# Side-chain swaps in a nanobody against a DUF1653 domain-containing protein

The starting design was a 120-residue nanobody (VHH) that could not be placed with confidence on its target, a DUF1653 domain-containing protein from Microbacterium. All structures and outcomes described here were predicted computationally, and none was tested by experiment.

Target sequence, possibly a single domain of the protein: MSDPRFELRKATDSEWLVLDHKYTADDSRQTVACVYQVDAVEVDVVWMRDLPLANCYMSADDVLADVRRFYATPDRTTSPIAIPHRPPFATA

Starting nanobody: QVQLVESGGGLVQAGGSLRLSCAASGFTSILAVMAWFRRAPGKEREFVAYINPALGLIEYTDSVKGRFTISRDHAKNTVSLQMNSLRPEDTAVYYCAKLRSVASLSANYWGQGTRVTVSA

Modelled complex:
Amino acid sequence: MSDPRFELRKATDSEWLVLDHKYTADDSRQTVACVYQVDAVEVDVVWMRDLPLANCYMSADDVLADVRRFYATPDRTTSPIAIPHRPPFATA
Amino acid sequence: QVQLVESGGGLVQAGGSLRLSCAASGFTSILAVMAWFRRAPGKEREFVAYINPALGLIEYTDSVKGRFTISRDHAKNTVSLQMNSLRPEDTAVYYCAKLRSVASLSANYWGQGTRVTVSA
Repeated sequence: MSDPRFELRKATDSEWLVLDHKYTADDSRQTVACVYQVDAVEVDVVWMRDLPLANCYMSADDVLADVRRFYATPDRTTSPIAIPHRPPFATA
Repeated sequence: QVQLVESGGGLVQAGGSLRLSCAASGFTSILAVMAWFRRAPGKEREFVAYINPALGLIEYTDSVKGRFTISRDHAKNTVSLQMNSLRPEDTAVYYCAKLRSVASLSANYWGQGTRVTVSA
């Protein structure tokens, strides 16, 4: 049984959402990232979460793979874990 | 190539209003999160507001809630900041930005800024 937690959902011909199905569609936390095509070999990312991940990738599939890899990483010290500095003007 | 160009800054009396505009080019995306920041003299740049209407995300810093309104015109690829009930402490250079991260309020593209001066 394999119910993938993360989904890459196409929004337009050149734009995608990375969704976390831990949350329902009416929960704004479901959206992990917004991804859009910059040119033939580059996508840009807007992160909805404070993740220590890149802001450009070769493809939207690479963004999904990196998100899956990050959340699959065990709580060990072999990977750097960013200590989030919460913005002083907290989210709603 | 992404470009952000602000306009609409100026001198205004306390209690007055101004409308800032930011023309974006080099991308058109309903998913982009656009923001306004400001830097007062001698201070660090601070977050003012962000908008992504496709995701239902609109946030303001506490000091401007109820006075400032951010809006986006998708057809013109512009973001606006309507500033009402202006106070001298709103005096700053206002910057349009495209966010890279909403959670950390970090941006990967910035405009040149437009100056707003609010006189007592």

Each round altered the best design so far and was judged against it. Swaps were carried forward only when predicted binding improved.

## The CDR2 and CDR3 loops

Round 1 made the swap S101M in the binder's third antigen-binding loop, CDR3, where the serine had no assignable contacts. The variant was predicted to bind worse. Its placement also remained uncertain, so contacts could not explain the loss.

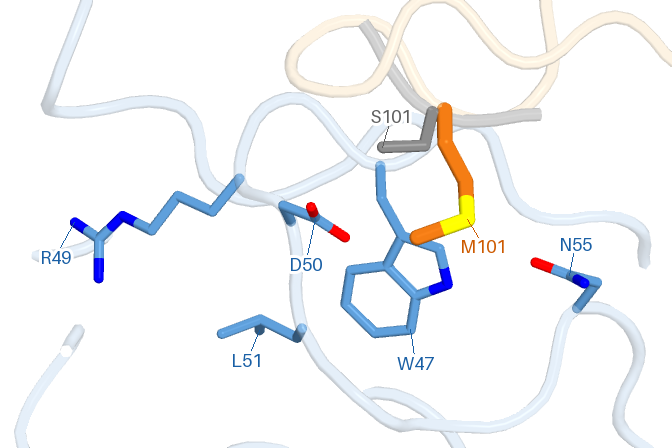
Close-up of S101M, with the old side chain in gray, the new one in orange and target residues, including Trp47, Arg49 and Asp50, in blue. Dashes in these pictures mark polar contacts in a single prediction; only those that persist from model to model count as bonds in the text.

Round 2 introduced L55A, shortening a CDR2 leucine whose partners were likewise undefined. The modelled interaction got weaker. No reliable pose emerged, although the loss of hydrophobic surface may have mattered.

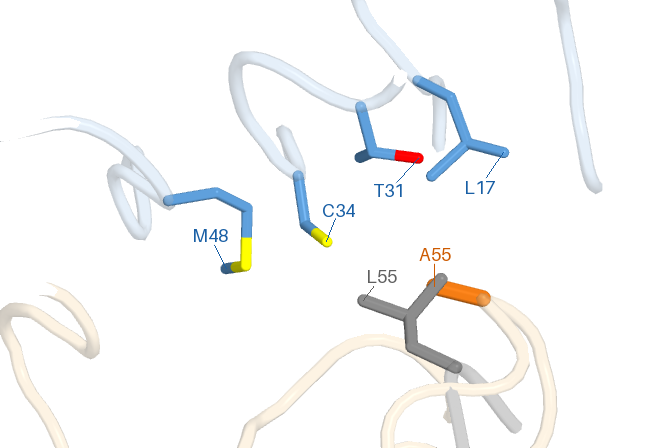
L55A with target Leu17, Thr31, Cys34 and Met48.

In round 3, S104Y put an aromatic ring in place of another CDR3 serine without defined contacts. Predicted binding was worse. The nanobody still had no settled position, leaving the cause unclear.

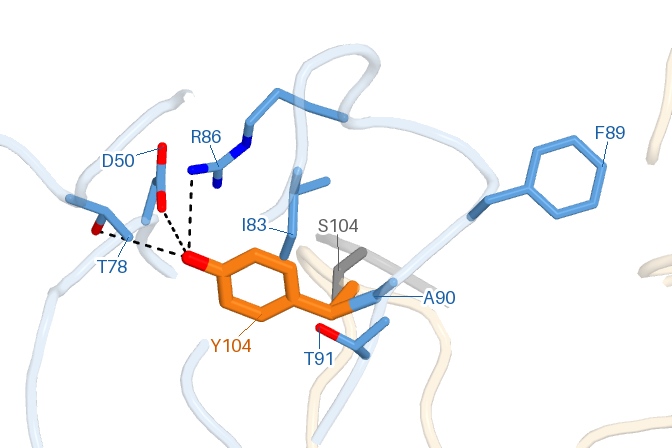
S104Y with target residues including Asp50, Ile83 and Phe89.

Round 4 tested N52L in CDR2, where the asparagine had no established partner. This variant was predicted to bind better and became the best design so far. It adopted a credible pose, with Leu52 just grazing target Cys34. A nonpolar side chain probably suited that surface, though so light a contact hardly explained the whole gain.

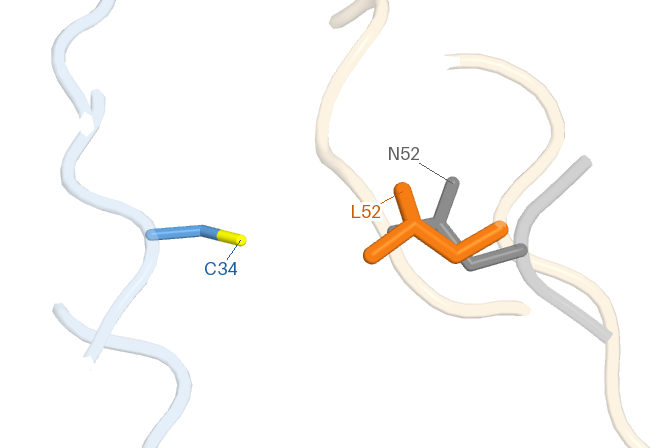
N52L beside target Cys34.

## CDR1 and CDR2 around target Leu17 and Cys34

Round 5 combined S29Y and L31V in CDR1. Ser29 had hydrogen-bonded to target Glu15 and rested on Tyr36, while binder Leu31 lay against target Glu15, Leu17 and Cys34. The pair weakened the modelled interaction. The pose became uncertain, perhaps through loss of the serine's hydrogen bond, the leucine's reach or both.

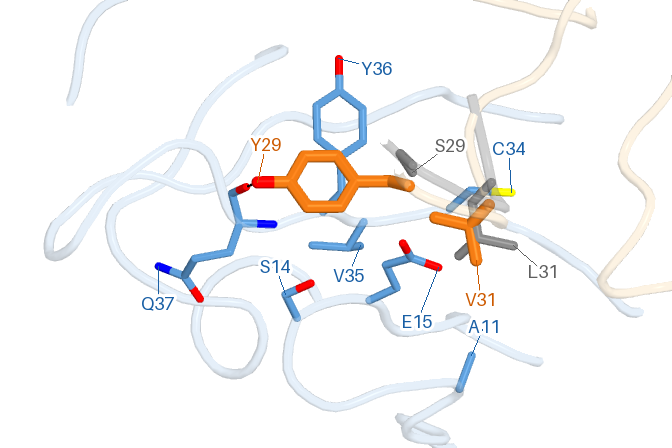
S29Y and L31V with target residues including Glu15, Cys34 and Tyr36.

In round 6, L55Y replaced a binder leucine that now rested on target Leu17 and Thr31. The design was predicted to bind worse. It could not be placed reliably, possibly because a rigid phenol ring fitted this patch less well than a branched aliphatic group.

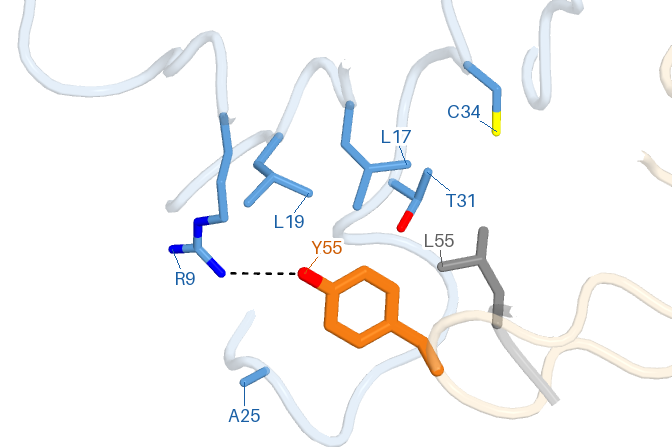
L55Y with target residues including Leu17, Leu19 and Thr31.

Round 7 paired L55N, at the same leucine, with R100K in CDR3. Arg100 had shared a backbone hydrogen bond with target Trp47 and leaned on target Asn55. The modelled interaction was weaker, and the pose was no longer dependable. A polar amide may have suited target Leu17 poorly, but the two swaps were not separated.

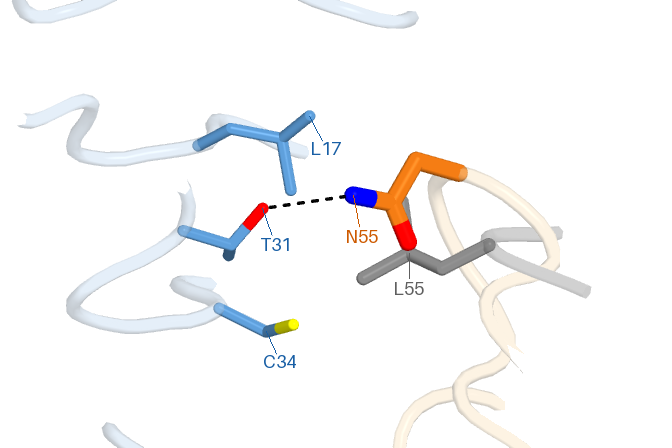
L55N with target Leu17, Thr31 and Cys34.

Round 8 enlarged the binder leucine that grazed target Cys34, through L52W. Predicted binding became far worse. No clear placement survived, suggesting that the indole was too bulky for this site.

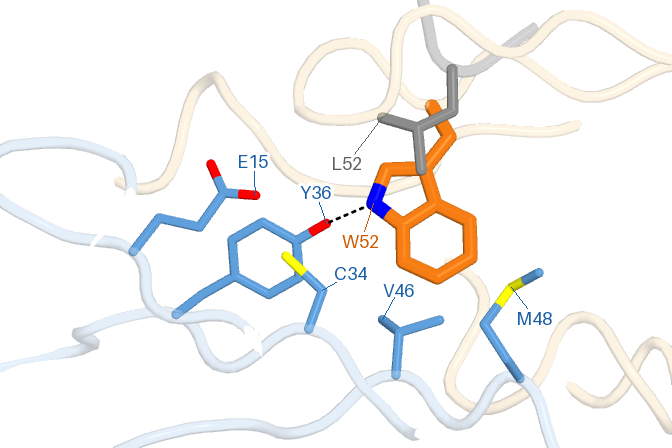
L52W with target residues including Cys34, Val46 and Met48.

Round 9 tried L55H at the leucine lying on target Leu17 and Thr31. The modelled interaction got much weaker, and the binder's position was unresolved. The polar imidazole was plausibly a poor substitute for leucine's hydrocarbon surface.

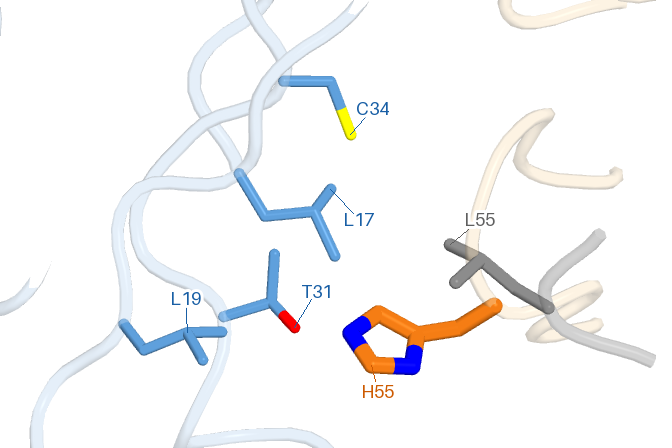
L55H with target Leu17, Leu19, Thr31 and Cys34.

## The target's Trp47 strand and Leu17 patch

In round 10, S101N replaced a CDR3 serine that only brushed target Trp47. The variant was predicted to bind far better, and the swap was kept alongside N52L. Asn101 formed a hydrogen bond to the backbone of target Arg49, in the loop following the strand. Its amide probably supplied both the reach that serine lacked and the hydrogen bonding that methionine could not match.

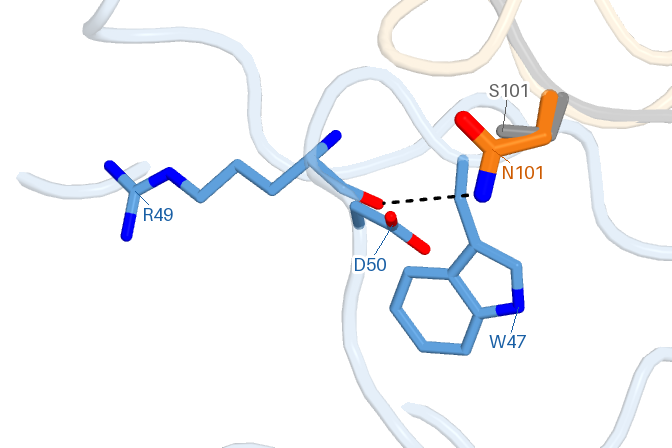
S101N with target Trp47, Arg49 and Asp50.

Round 11 made the swap L55F, with the leucine still touching target Leu17 and Thr31. A much weaker modelled interaction resulted. Phe55 kept the contact with Leu17 but lost Thr31, which suggested that this binder position depended on shape as well as hydrophobicity.

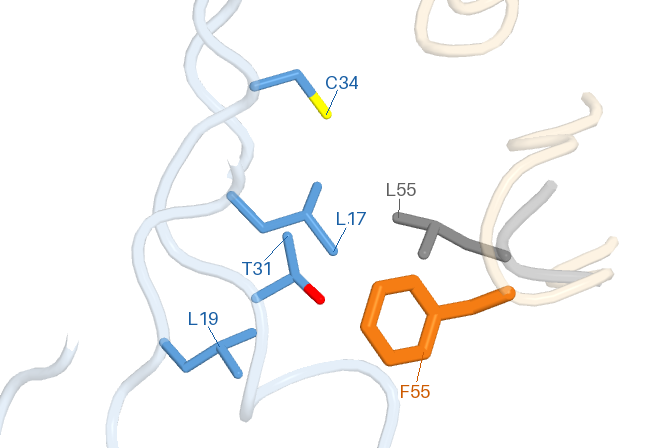
L55F with target Leu17, Leu19, Thr31 and Cys34.

Round 12 tested L31I in CDR1. Leu31 had contacted target Glu15, Leu17 and Cys34, and its backbone had hydrogen-bonded to Glu15. The isomer was predicted to bind far worse. Ile31 still met Glu15 and Cys34 but lost Leu17 and the hydrogen bond, perhaps because branching nearer the backbone shortened its reach and shifted the loop.

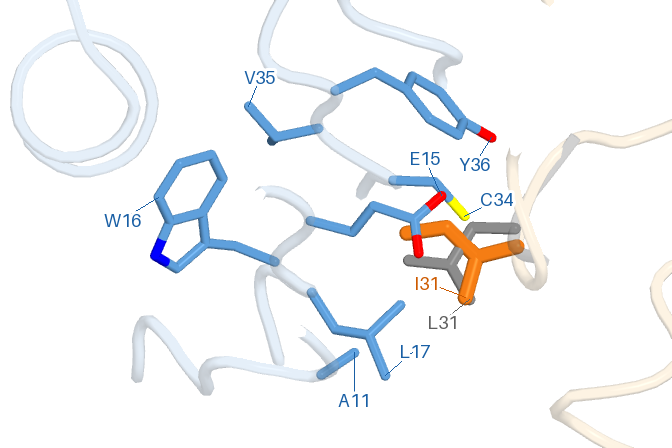
L31I with target residues including Glu15, Leu17 and Cys34.

In round 13, V102Y altered a CDR3 valine that bonded backbone to backbone with target Trp47 and sat against Met48. The modelled interaction weakened sharply, leaving no trustworthy pose. The large ring may have kept the two backbones from pairing.

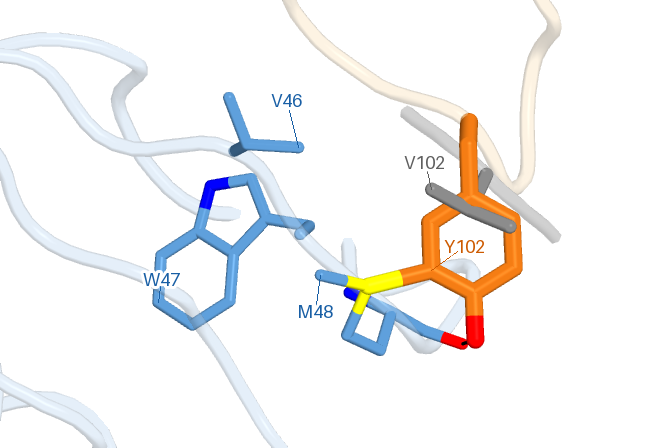
V102Y with target Val46, Trp47, Met48 and Ile83.

Round 14 combined V33A in CDR1 with R100H in CDR3. Val33 had made only marginal contact with target Val46, while binder Arg100 had its backbone bond to target Trp47 and its contact with Asn55. Predicted binding was far better, and both swaps entered the best design so far. Ala33 settled against target Val46, and His100 kept the arginine's contacts while adding a hydrogen bond to target Asn55.

Elsewhere, binder Ala32 gained contact with target Tyr36, and binder Leu55 with target Cys34 and Met48. Binder Ile30 and Leu31 parted from target Thr12 and Leu17, respectively. The smaller side chains may have let the nanobody reseat on the strands, but neither swap could be credited alone.

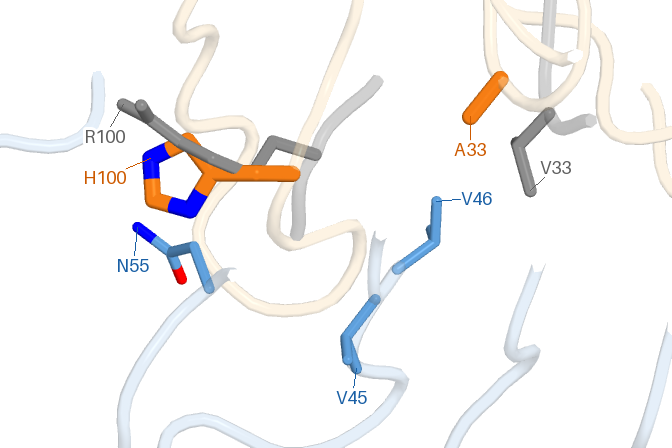
V33A and R100H with target Val45, Val46 and Asn55.

## The target's strand face and its margins

Round 15 made two CDR2 swaps, L52Y and L55R. Leu52 now rested on target Met48, and binder Leu55 spanned target Leu17, Thr31, Cys34 and Met48. The design was predicted to bind much worse. Tyr52 touched target Cys34, Val46 and Met48, while Arg55 hydrogen-bonded to target Thr31 and kept Cys34 but lost Leu17 and Met48. Binder Ser29 and Ala32 also left target Tyr36. Charge on a largely nonpolar patch, added bulk or both may have displaced the loops.

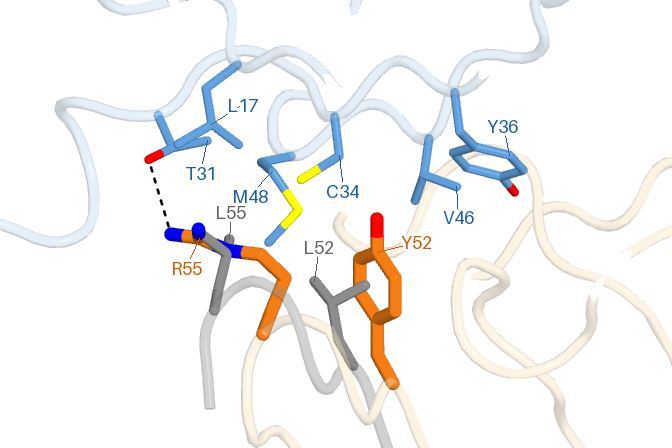
L52Y and L55R with target residues including Leu17, Thr31, Cys34 and Met48.

Round 16 joined S29W in CDR1 with A103K in CDR3. The serine had lain against target Tyr36, and the alanine against target Arg49 and Asp50. The modelled interaction became far weaker. Trp29 contacted target Tyr36 and Val38 and hydrogen-bonded to the Gln37 backbone, whereas Lys103 retained only target Arg49. New hydrogen bonds also linked the binder's Leu31 backbone to target Glu15, and binder Asn108 to target Asp44. With these gains set against the loss of Asp50, the contacts did not readily explain the outcome.

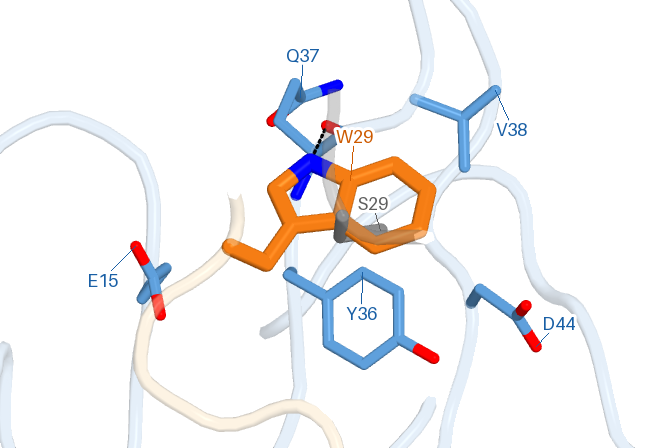
S29W with target residues including Tyr36, Gln37 and Val38.

In round 17, L105I changed a CDR3 leucine that had no persistent contact with the target. Predicted binding worsened. Ile105 found no steady partner either, although binder Leu31 regained target Leu17, and binder Lys98 touched and hydrogen-bonded to target Tyr36. These contacts did not account for the decline, which may have reflected a change in loop shape.

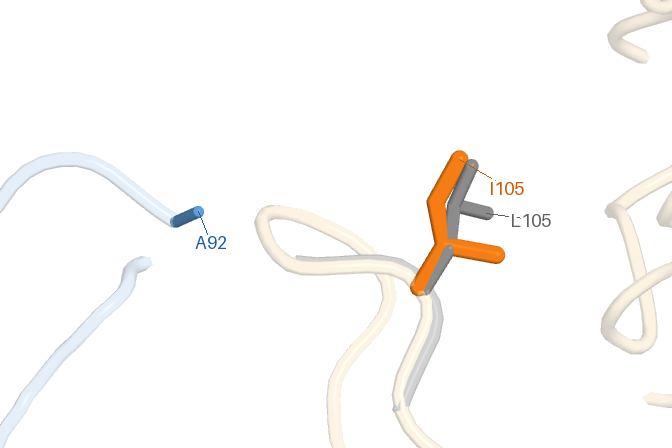
L105I with target Ala92.

Round 18 introduced V102P at the binder valine that paired with the backbone of target Trp47 and touched Met48. The variant was predicted to bind far worse and had no well-defined pose. Proline lacks a backbone amide hydrogen and restricts the chain's geometry, so it probably disrupted the pairing.

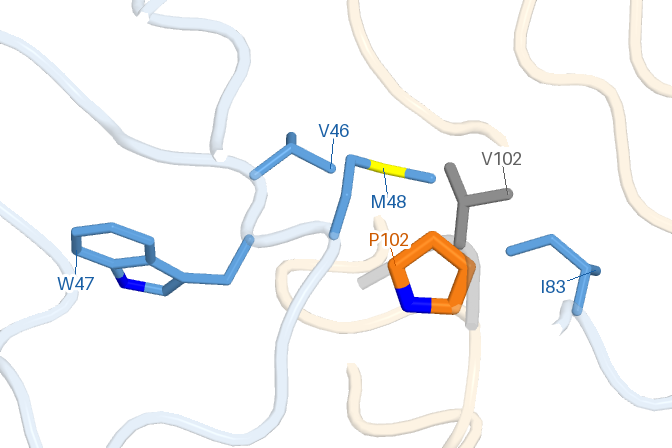
V102P with target Val46, Trp47, Met48 and Ile83.

## The interface as a whole

The best design overall came from round 14 and carried V33A, N52L, R100H and S101N. It was predicted to bind far better than the starting nanobody, and its interface was modelled with confidence.

Final nanobody: QVQLVESGGGLVQAGGSLRLSCAASGFTSILAAMAWFRRAPGKEREFVAYILPALGLIEYTDSVKGRFTISRDHAKNTVSLQMNSLRPEDTAVYYCAKLHNVASLSANYWGQGTRVTVSA

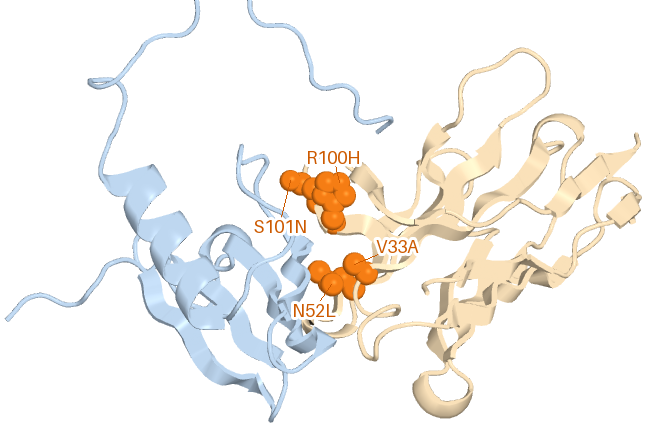
The whole final complex, with the target in pale blue, the binder in pale orange and side chains that differ from the start as orange spheres.

The predictions favored a CDR3 that paired with the backbone of target Trp47 through binder positions 100 and 102. Histidine at 100 also hydrogen-bonded to target Asn55, and a compact valine at 102 lay on target Met48. Between them, asparagine at 101 rested on Trp47 and bonded to the target's Arg49 backbone. Binder Ala103 met target Arg49 and Asp50, and binder Lys98 formed a salt bridge with target Asp44.

In CDR2, the predictions favored medium-sized aliphatic side chains, with leucine at both 52 and 55 covering the target surface from Leu17 to Met48. In CDR1, they favored leucine at 31 and designs with small residues facing the strands: Ser29 and Ala32 on target Tyr36, and Ala33 on target Val46. Binder Phe27 covered target Val38 and Asp44. Phe27, Ala32 and Lys98 were never varied, and Ala33 and His100 were tested only together.

The predictions disfavored aromatic, polar or shortened side chains at binder position 55, large rings at 52, methionine at 101, tyrosine or proline at 102, tyrosine at 104 and isoleucine at 31 or 105. Evidence against aromatics at 29 and lysine at 103 came only from paired swaps. Across this surface, close fit and intact backbone pairing appeared to serve predicted binding better than extra contacts from bulky side chains.